# Editing a nanobody against a Bacteroidota protein

The starting design is a 122-residue nanobody that sits against strands and loops of its target, a carboxypeptidase regulatory-like domain-containing protein from Bacteroidota. Nothing here has been measured: all structures and outcomes are computed predictions.

Target sequence: MTDLRSMWWLSMLLCCSWFGCSDDPPVDDDFHASEDYNRSIQVEVKHLYDMSTAADSLLTDVTILLFEDRDNFAFGGYPDAFRITDTTGKASFEFLSGSYYWIRATHPLLGELEDSVSTPANTLSFVFLTYF

Starting nanobody: EVQLQASGGGFVQPGGSLRLSCAASGATLSSGVVGWFRQAPGKEREFVSAIIITPVDLHYYADSVKGRFTISRDNSKNTVYLQMNSLRAEDTATYYCAWVGDGGSARDYDYWGQGTQVTVSS

Structure prediction before any mutation:
């Protein structure tokens, strides 16, 4: 578990290097998994705090959770990724492997927002969340 | 260099309790994820519990330990705890703690402590 994941910046380490050790054909899933890590999401969070003037502010300290599995998302299970929005109200996820994500945003005072986004390969996908 | 020290294991009878500690040096556990994993002889390492350290901490448990185990932290000691109650023979394993800072994946841990043995036997 701990041996190869810390070196992911070298692309997926070819743990499948044992191709030549098997009489069975290689499993295609391993071969394709490394190509799926080219997906990104940027989440921007705002608070519209004065409806009469449309005044808003970018929200820091919002926890953004990503889920690939809809049931896991629905039951509040362990996320596949998380980030906290920075001083510009943004959280960026890179090198994602999934093609679709459910999103839960949690602010300590303003509560939760939920959304979802498709994440095509070789694409940066944008999500804009607004608290009222 | 980040180092994690897991401790608090031991021998205990069924129904007993133990508290495991995961103390960190070289990094402050003020963000990221601390996870507990366990591995029994001949079995694969399995997830036990995790705390995602955010402005409001998020706690996660494997179904097999929900209601019996509680994860918590003490920032002043840079330590995460796993309180294990109502222990059963099947909880016998080497327990490992792991940490990863902020990043894209919540499932890949960069730093692992040495294990602490928990043995539950009559």
């Amino acid at each position: 578990m701990t041996d190869l994941r810390s070196m992911w910046w070298l692309s997926m380490l070819l743990c499948c290097s044992w191709f030549g050790c098997s009489d069975d054909p290689p499993v295609d899933d391993d071969f394709h998994a490394s190509e799926d890590y080219n997906r990104s999401i940027q989440v921007e969070v705002k608070h519209l705090y004065d409806m009469s003037t449309a005044a808003d502010s970018l929200l820091t300290d919002v926890t953004i959770l990503l889920f690939e599995d809809r049931d896991n998302f629905a039951f509040g299970g362990y996320p596949d990724a998380f980030r906290i929005t920075d001083t510009t109200g943004k959280a960026s996820f890179e090198f994602l492997s999934g093609s679709y994500y459910w999103i839960r945003a949690t602010h300590p005072l303003l509560g939760e927002l939920e959304d979802s986004v498709s994440t095509p390969a070789n694409t940066l996908s944008f999500v804009f969340l607004t608290y009222f | 260099e980040v180092q994690l020290q897991a401790s608090g294991g031991g021998f205990v009878q069924p129904g007993g309790s133990l508290r495991l500690s995961c103390a960190a040096s070289g990094a402050t556990l003020s963000s990221g994820v601390v996870g507990w994993f366990r591995q029994a002889p001949g079995k694969e390492r399995e997830f036990v519990s995790a705390i995602i350290i955010t402005p409001v901490d998020l706690h996660y448990y494997a179904d097999s330990v929900k209601g019996r185990f509680t994860i918590s932290r003490d920032n002043s000691k840079n330590t995460v705890y796993l309180q294990m109650n109502s222990l059963r023979a099947e909880d016998t394993a080497t327990y490992y703690c792991a940490w990863v800072g902020d990043g894209g994946s919540a499932r890949d841990y960069d730093y692992w402590g040495q294990g602490t043995q928990v043995t539950v036997s009559s």

Numbering runs sequentially along each chain and follows no antibody scheme. The binder's Val33 in CDR1, Ala50 and Ile52 in CDR2, and framework Tyr60 gather around the target stretch from Gly77 to Phe82. Other CDR2 residues reach target Asp61, Thr63, Leu65, Ile84 and Pro108. In CDR3, Ala106, Arg107 and Tyr109 add polar contacts with target Tyr78 and Asp80.

Each mutant is built on and compared with the baseline, the best design so far.

## Ala106 to Trp

Q: Binder Ala106 nestles among target Tyr78, Pro79, Ala81 and Phe82, with backbone hydrogen bonds to Tyr78 and Asp80. Would the nanobody bind better or worse after changing Ala106 to Trp?

A: Worse, according to the prediction. The binder moves, and Trp106 leans on target Tyr78 and Asp80 without either hydrogen bond. The rigid indole probably holds the loop's backbone away from its partners. The starting design remains the baseline.

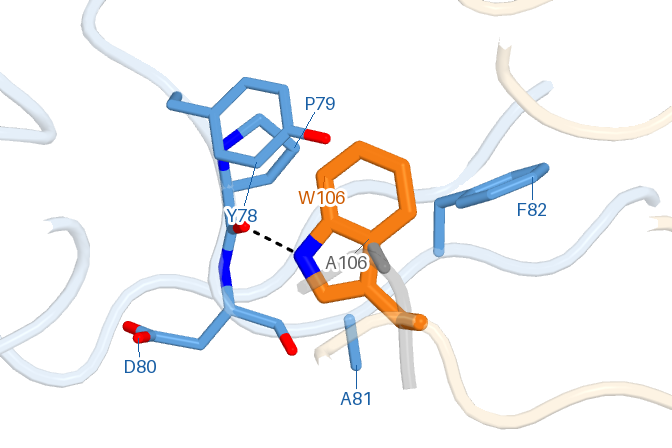
Ala106 to Trp, with the old side chain in gray, the new one in orange and target Tyr78 through Phe82 in blue. Throughout, dashed lines are the polar contacts of just the one model drawn; only those that persist from model to model count as bonds in the text.

## Ile52 to Val

Q: In CDR2, Ile52 rests against target Pro79 and Phe82. Is the Ile52 to Val mutant worth synthesizing if my goal is tighter binding?

A: No, it is predicted to bind far worse, so Ile52 stays. The nanobody can no longer be placed reliably, which leaves its contacts uncertain. Valine is just one carbon smaller, suggesting that isoleucine's extra reach toward these nonpolar rings matters.

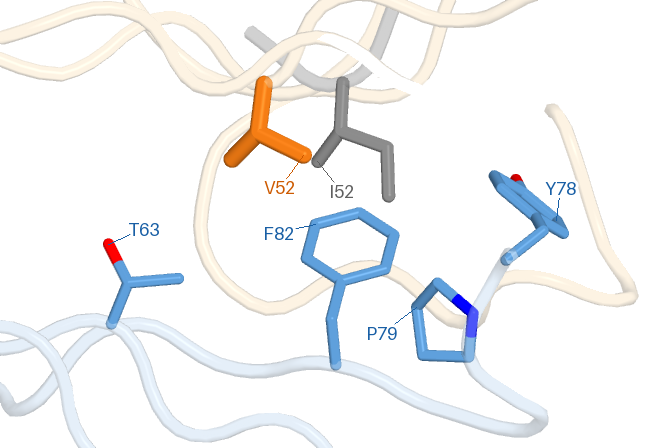
Ile52 to Val, shown with target Thr63, Tyr78, Pro79 and Phe82.

## Arg107 to Lys

Q: Arg107 in CDR3 lies against target Asp80 and forms a salt bridge with it. Tighter or looser binding after Arg107 to Lys?

A: Neither, really, as modelled. Lys107 still touches target Asp80 but lacks the salt bridge. That bridge therefore seems dispensable, at least while a long, positive side chain remains. The baseline keeps arginine.

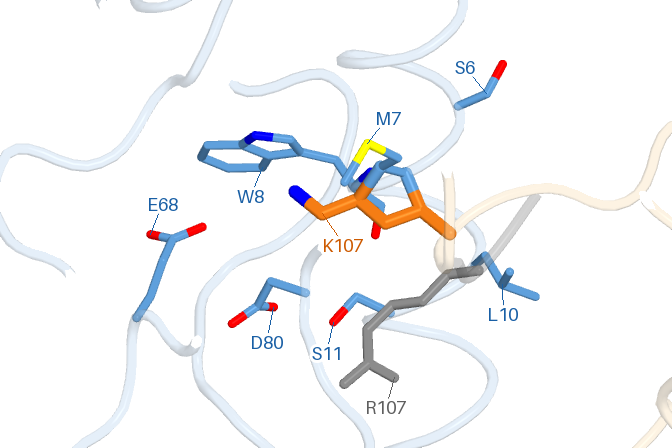
Arg107 to Lys, shown with target residues including Trp8, Glu68 and Asp80.

## Val100 to Gly and Gly101 to Ser

Q: Neither of these CDR3 residues has a steady contact with the target. I only have budget for mutants that improve binding. Does Val100 to Gly with Gly101 to Ser qualify?

A: It qualifies; predicted binding goes up, and both edits enter the baseline. The new residues make no steady contact either. However, binder Gly104 gains a hydrogen bond between its backbone and that of target Phe82, while binder Arg107 stops resting against target Asp80. Moving the flexible glycine by one position may let the loop settle differently, though neither edit can be credited alone.

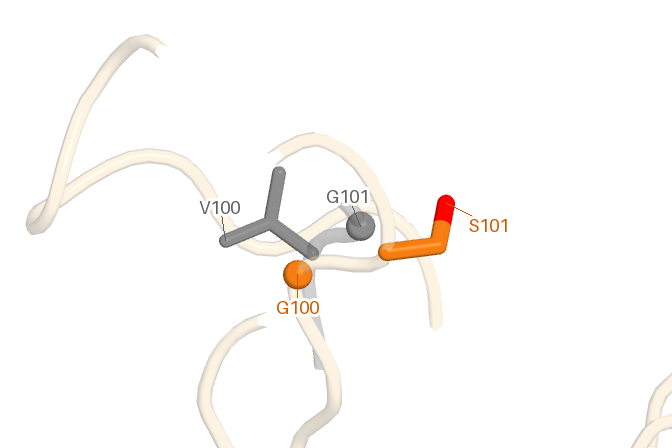
Val100 to Gly and Gly101 to Ser, with no target residue near enough to draw.

## Gly104 to Pro and Tyr109 to Ser

Q: Binder Gly104 now bonds to the backbone of target Phe82, and binder Tyr109 hydrogen-bonds to target Tyr78. Would binding be better or worse after Gly104 to Pro and Tyr109 to Ser?

A: Worse, the prediction suggests, and neither edit is kept. Pro104 touches target Phe82 without the backbone bond, and Ser109 has no steady partner. The binder repositions: its Ala50 and Ala106 lose target Tyr78, its Ile52 picks that residue up, and its Val33 meets target Trp9. Proline has no backbone NH and serine lacks tyrosine's reach, so either could contribute.

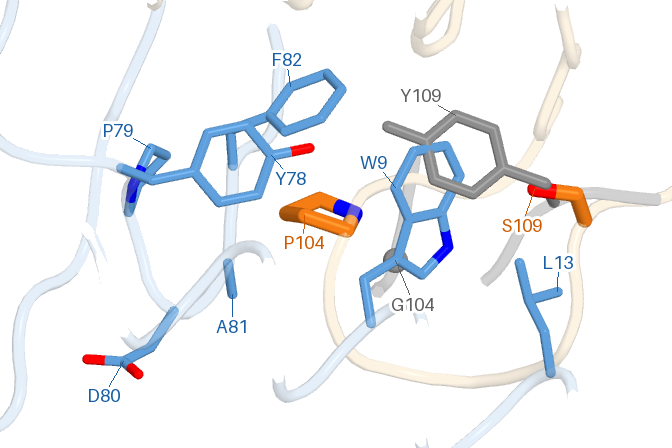
Gly104 to Pro and Tyr109 to Ser, shown with target Trp9, Leu13 and Tyr78 through Phe82.

## Ile52 to Val and Thr54 to Asn

Q: In CDR2, Ile52 contacts target Pro79 and Phe82, and Thr54 contacts target Thr63 and Ile84. Is Ile52 to Val with Thr54 to Asn worth synthesizing for tighter binding?

A: No, computed binding is far worse, and the baseline stands. Val52 keeps target Phe82 but loses Pro79. Asn54 hydrogen-bonds to target Thr63 and still touches Ile84, while binder Ala106 loses its backbone bond to target Asp80. Valine is the likelier culprit, since it causes a large predicted loss by itself.

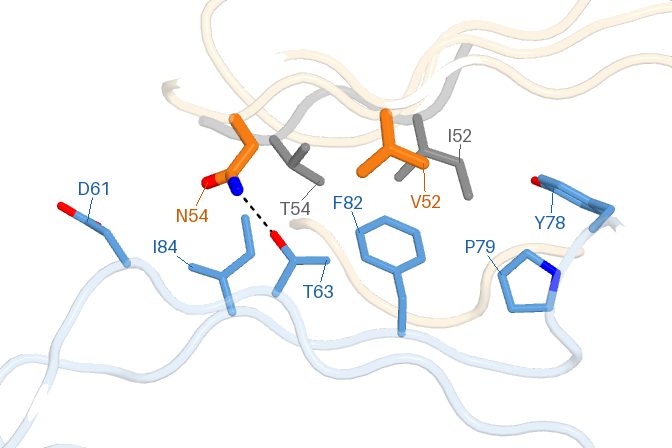
Ile52 to Val and Thr54 to Asn, shown with target residues including Thr63, Pro79, Phe82 and Ile84.

## Asp102 to Ser and Ala106 to Leu

Q: In CDR3, Asp102 forms a salt bridge with target Arg83. Binder Ala106 touches target Tyr78, Pro79 and Phe82 and makes backbone bonds to Tyr78 and Asp80. Tighter or looser after Asp102 to Ser and Ala106 to Leu?

A: Looser, by prediction, so both are dropped. Ser102 has no steady contact. Leu106 lies against target Tyr78, Pro79, Ala81 and Phe82 but loses the backbone bonds, and binder Arg107 comes off Tyr78. Extra nonpolar surface apparently does not make up for the combined loss of polar contacts.

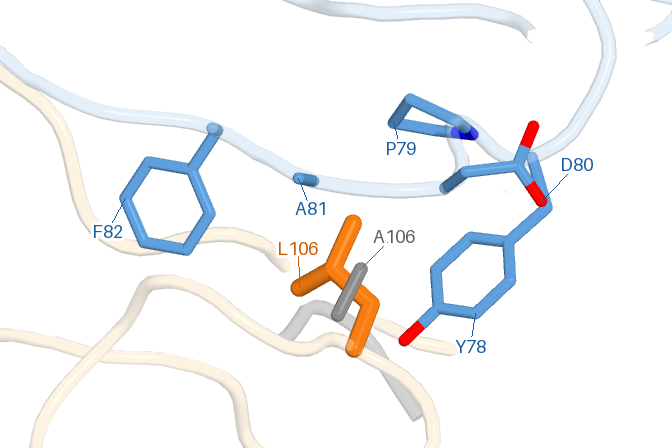
Ala106 to Leu, shown with target Tyr78 through Phe82.

## Ser105 to Met

Q: Ser105 in CDR3 only grazes target Asp80, Ala81 and Phe82. If I can pay only for improved binding, does Ser105 to Met qualify?

A: It doesn't; predicted binding is flat. Met105 merely brushes target Asp80, Ala81 and Leu96, so the longer side chain seems to find no pocket to fill. Serine stays.

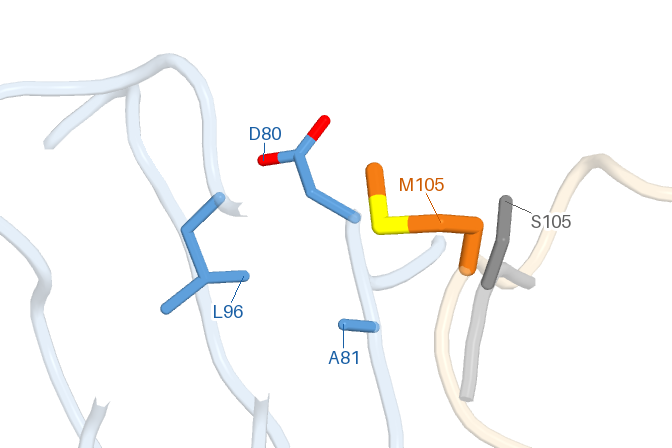
Ser105 to Met, shown with target Asp80, Ala81 and Leu96.

## Ala106 to Lys

Q: Binder Ala106 still sits against target Tyr78, Pro79 and Phe82, its backbone bonded to Tyr78 and Asp80. Would the nanobody bind better or worse after Ala106 to Lys?

A: Neither; binding is expected to be similar, and alanine is retained. Lys106 has no steady contact, and binder Tyr109 loses its hydrogen bond to target Tyr78. Binder Val33 and Ile52 now touch that tyrosine and may compensate, but the contacts do not really explain why so much loss is tolerated.

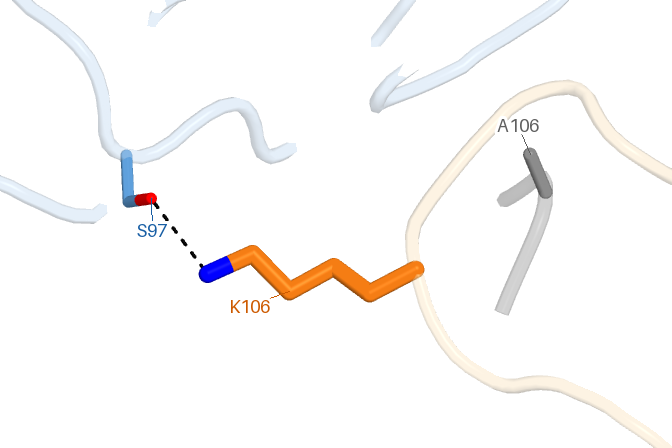
Ala106 to Lys, shown with target Ser97.

## Gly103 to Arg

Q: Gly103 in CDR3 makes only glancing contact with target Phe82 and Arg83. Is Gly103 to Arg worth synthesizing if I want tighter binding?

A: Yes, likely worth it: predicted binding improves, and this becomes the baseline. Arg103 forms a backbone hydrogen bond with target Arg83. Binder Asp102 gains one too and settles against target Phe82, while binder Gly104 gives up its bond to Phe82. Two arginines offer no charge attraction, so the benefit probably comes from a different loop shape.

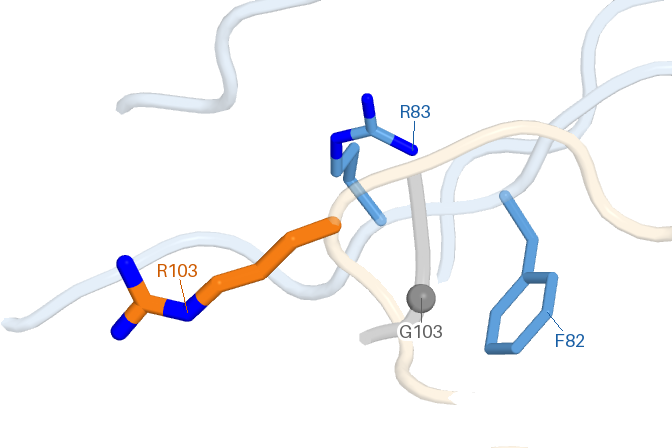
Gly103 to Arg, shown with target Phe82 and Arg83.

## Val33 to Trp and Ala50 to Trp

Q: Val33 in CDR1 touches target Phe82, and Ala50 in CDR2 now just skims target Tyr78. Tighter or looser after Val33 to Trp and Ala50 to Trp?

A: Far looser, as computed, and both are discarded. No dependable bound arrangement emerges. Two large indoles may overcrowd the space by the target's aromatic rings, but their separate effects are unknown.

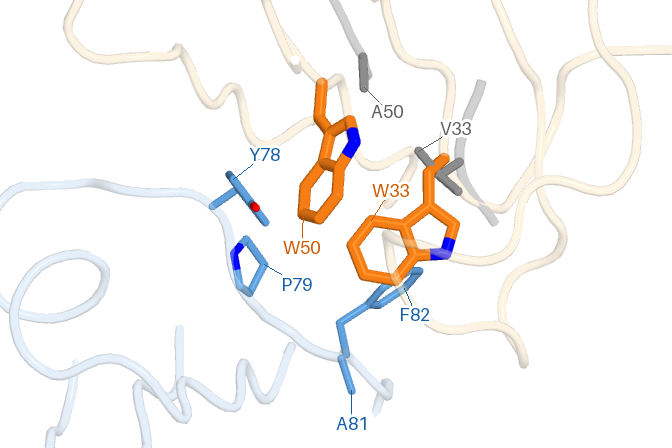
Val33 to Trp and Ala50 to Trp, shown with target Tyr78, Pro79, Ala81 and Phe82.

## Gly104 to Glu and Ala106 to Ile

Q: Binder Gly104 now has a backbone hydrogen bond to target Arg83. Binder Ala106 contacts target Tyr78 through Phe82, bonding to Tyr78 and Asp80. On a budget reserved for better binders, does Gly104 to Glu with Ala106 to Ile qualify?

A: It doesn't; modelled binding goes down, leaving the baseline unchanged. Glu104 forms a salt bridge with target Arg83, and Ile106 keeps most of alanine's contacts but loses target Asp80. Binder Thr54 gains contacts, yet binder Val33 and Asp102 lose target Phe82, and Asp102 also loses its backbone bond to Arg83. The disturbed fit seems to outweigh the new charge pair.

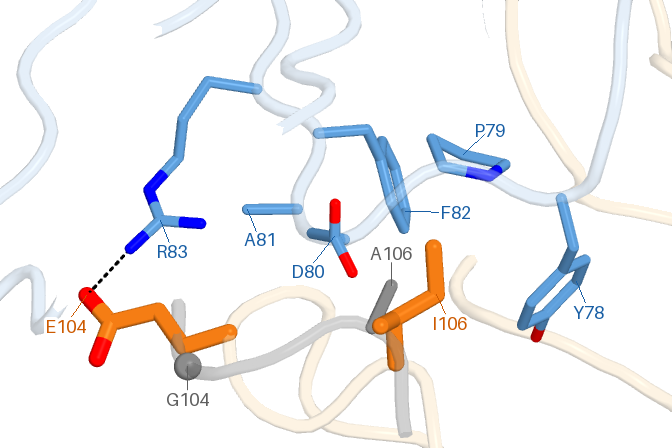
Gly104 to Glu and Ala106 to Ile, shown with target Tyr78 through Arg83.

## Asp102 to Asn and Arg107 to Asn

Q: Binder Asp102 touches target Phe82 and has a backbone bond to Arg83. Binder Arg107 lies along target Tyr78 and Asp80, hydrogen-bonded to the former's backbone and salt-bridged to the latter. Would binding be better or worse after Asp102 to Asn and Arg107 to Asn?

A: Worse, going by the prediction, so neither is adopted. Asn102 has no steady contact, and Asn107 scarcely reaches target Tyr78. Each edit removes a charge that complements a nearby target residue, Arg83 or Asp80, which plausibly loosens CDR3.

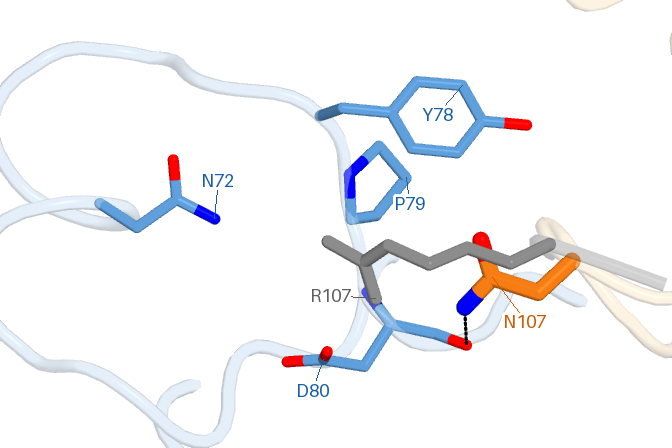
Arg107 to Asn, shown with target Asn72, Tyr78, Pro79 and Asp80.

## Ser101 to Glu and Gly104 to Ser

Q: In CDR3, Ser101 lightly brushes target Phe82, and Gly104 has its backbone bond to target Arg83. Is Ser101 to Glu with Gly104 to Ser worth making for tighter binding?

A: No, it is expected to bind worse, and the baseline holds. Neither new residue keeps a steady contact. Binder Ile52 also loses target Tyr78, and binder Ala106 loses target Ala81. The loop may need glycine's flexibility at 104, although no mutant tests that position alone.

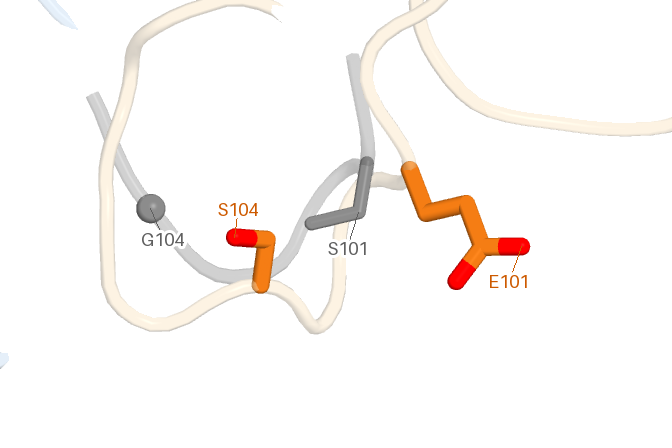
Ser101 to Glu and Gly104 to Ser, with no target residue near enough to draw.

## Val33 to Met and Thr54 to Ala

Q: Binder Val33 rests on target Phe82, and binder Thr54 on target Thr63 and Ile84. Tighter or looser after Val33 to Met and Thr54 to Ala?

A: Tighter, by prediction, and both edits are kept. Met33 maintains the contact with target Phe82, Ala54 only grazes target Thr63 and Ile84, and binder Pro55 gains target Pro108. Flexible methionine may fit the aromatic ring better, or the smaller alanine may let CDR2 settle closer; this mutant cannot separate the two.

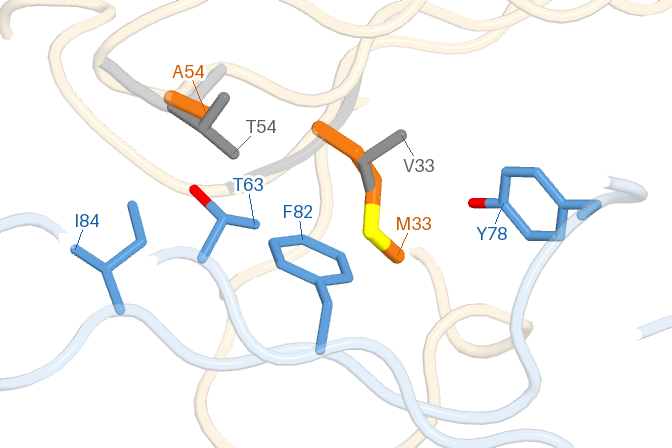
Val33 to Met and Thr54 to Ala, shown with target Thr63, Tyr78, Phe82 and Ile84.

## The final design and what the target wants

The best design overall carries Val33 to Met, Thr54 to Ala, Val100 to Gly, Gly101 to Ser and Gly103 to Arg. It is predicted to bind far better than the start, with a confidently modelled interface.

Final nanobody: EVQLQASGGGFVQPGGSLRLSCAASGATLSSGMVGWFRQAPGKEREFVSAIIIAPVDLHYYADSVKGRFTISRDNSKNTVYLQMNSLRAEDTATYYCAWGSDRGSARDYDYWGQGTQVTVSS

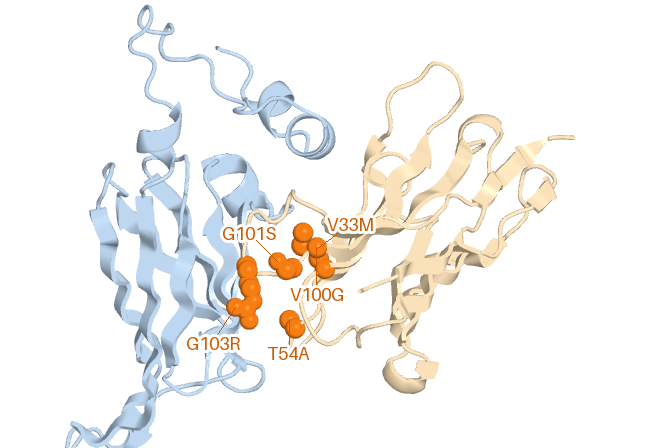
The whole final complex, with the target in pale blue, the binder in pale orange and side chains that differ from the start as orange spheres.

The predictions favor a fitted, largely nonpolar surface over target Tyr78, Pro79 and Phe82. On the binder, that means isoleucine at 52, supported by Tyr60 and by methionine at 33, which was tested only alongside alanine at 54. Binder Pro55, Val56 and Leu58 extend the patch toward target Ile84, Pro108 and Leu65, though they, like Tyr60, were never varied.

In CDR3, the predictions favor a loop that makes backbone hydrogen bonds with target Tyr78, Asp80 and Arg83. Binder Gly100 with Ser101, Arg103, a flexible Gly104 and a small Ala106 appear to support this shape, while Tyr109 adds a hydrogen bond to target Tyr78. They also favor an acidic residue at binder position 102 and a long, basic one at 107.

The edits to avoid are shortening Ile52, placing tryptophans at both 33 and 50, and neutralizing 102 and 107 together. Every mutant that replaces Gly104 or puts a bulky hydrophobic residue at 106 also loses predicted binding, although most carry a second edit, and the tolerated lysine at 106 suggests that size alone does not decide the outcome there.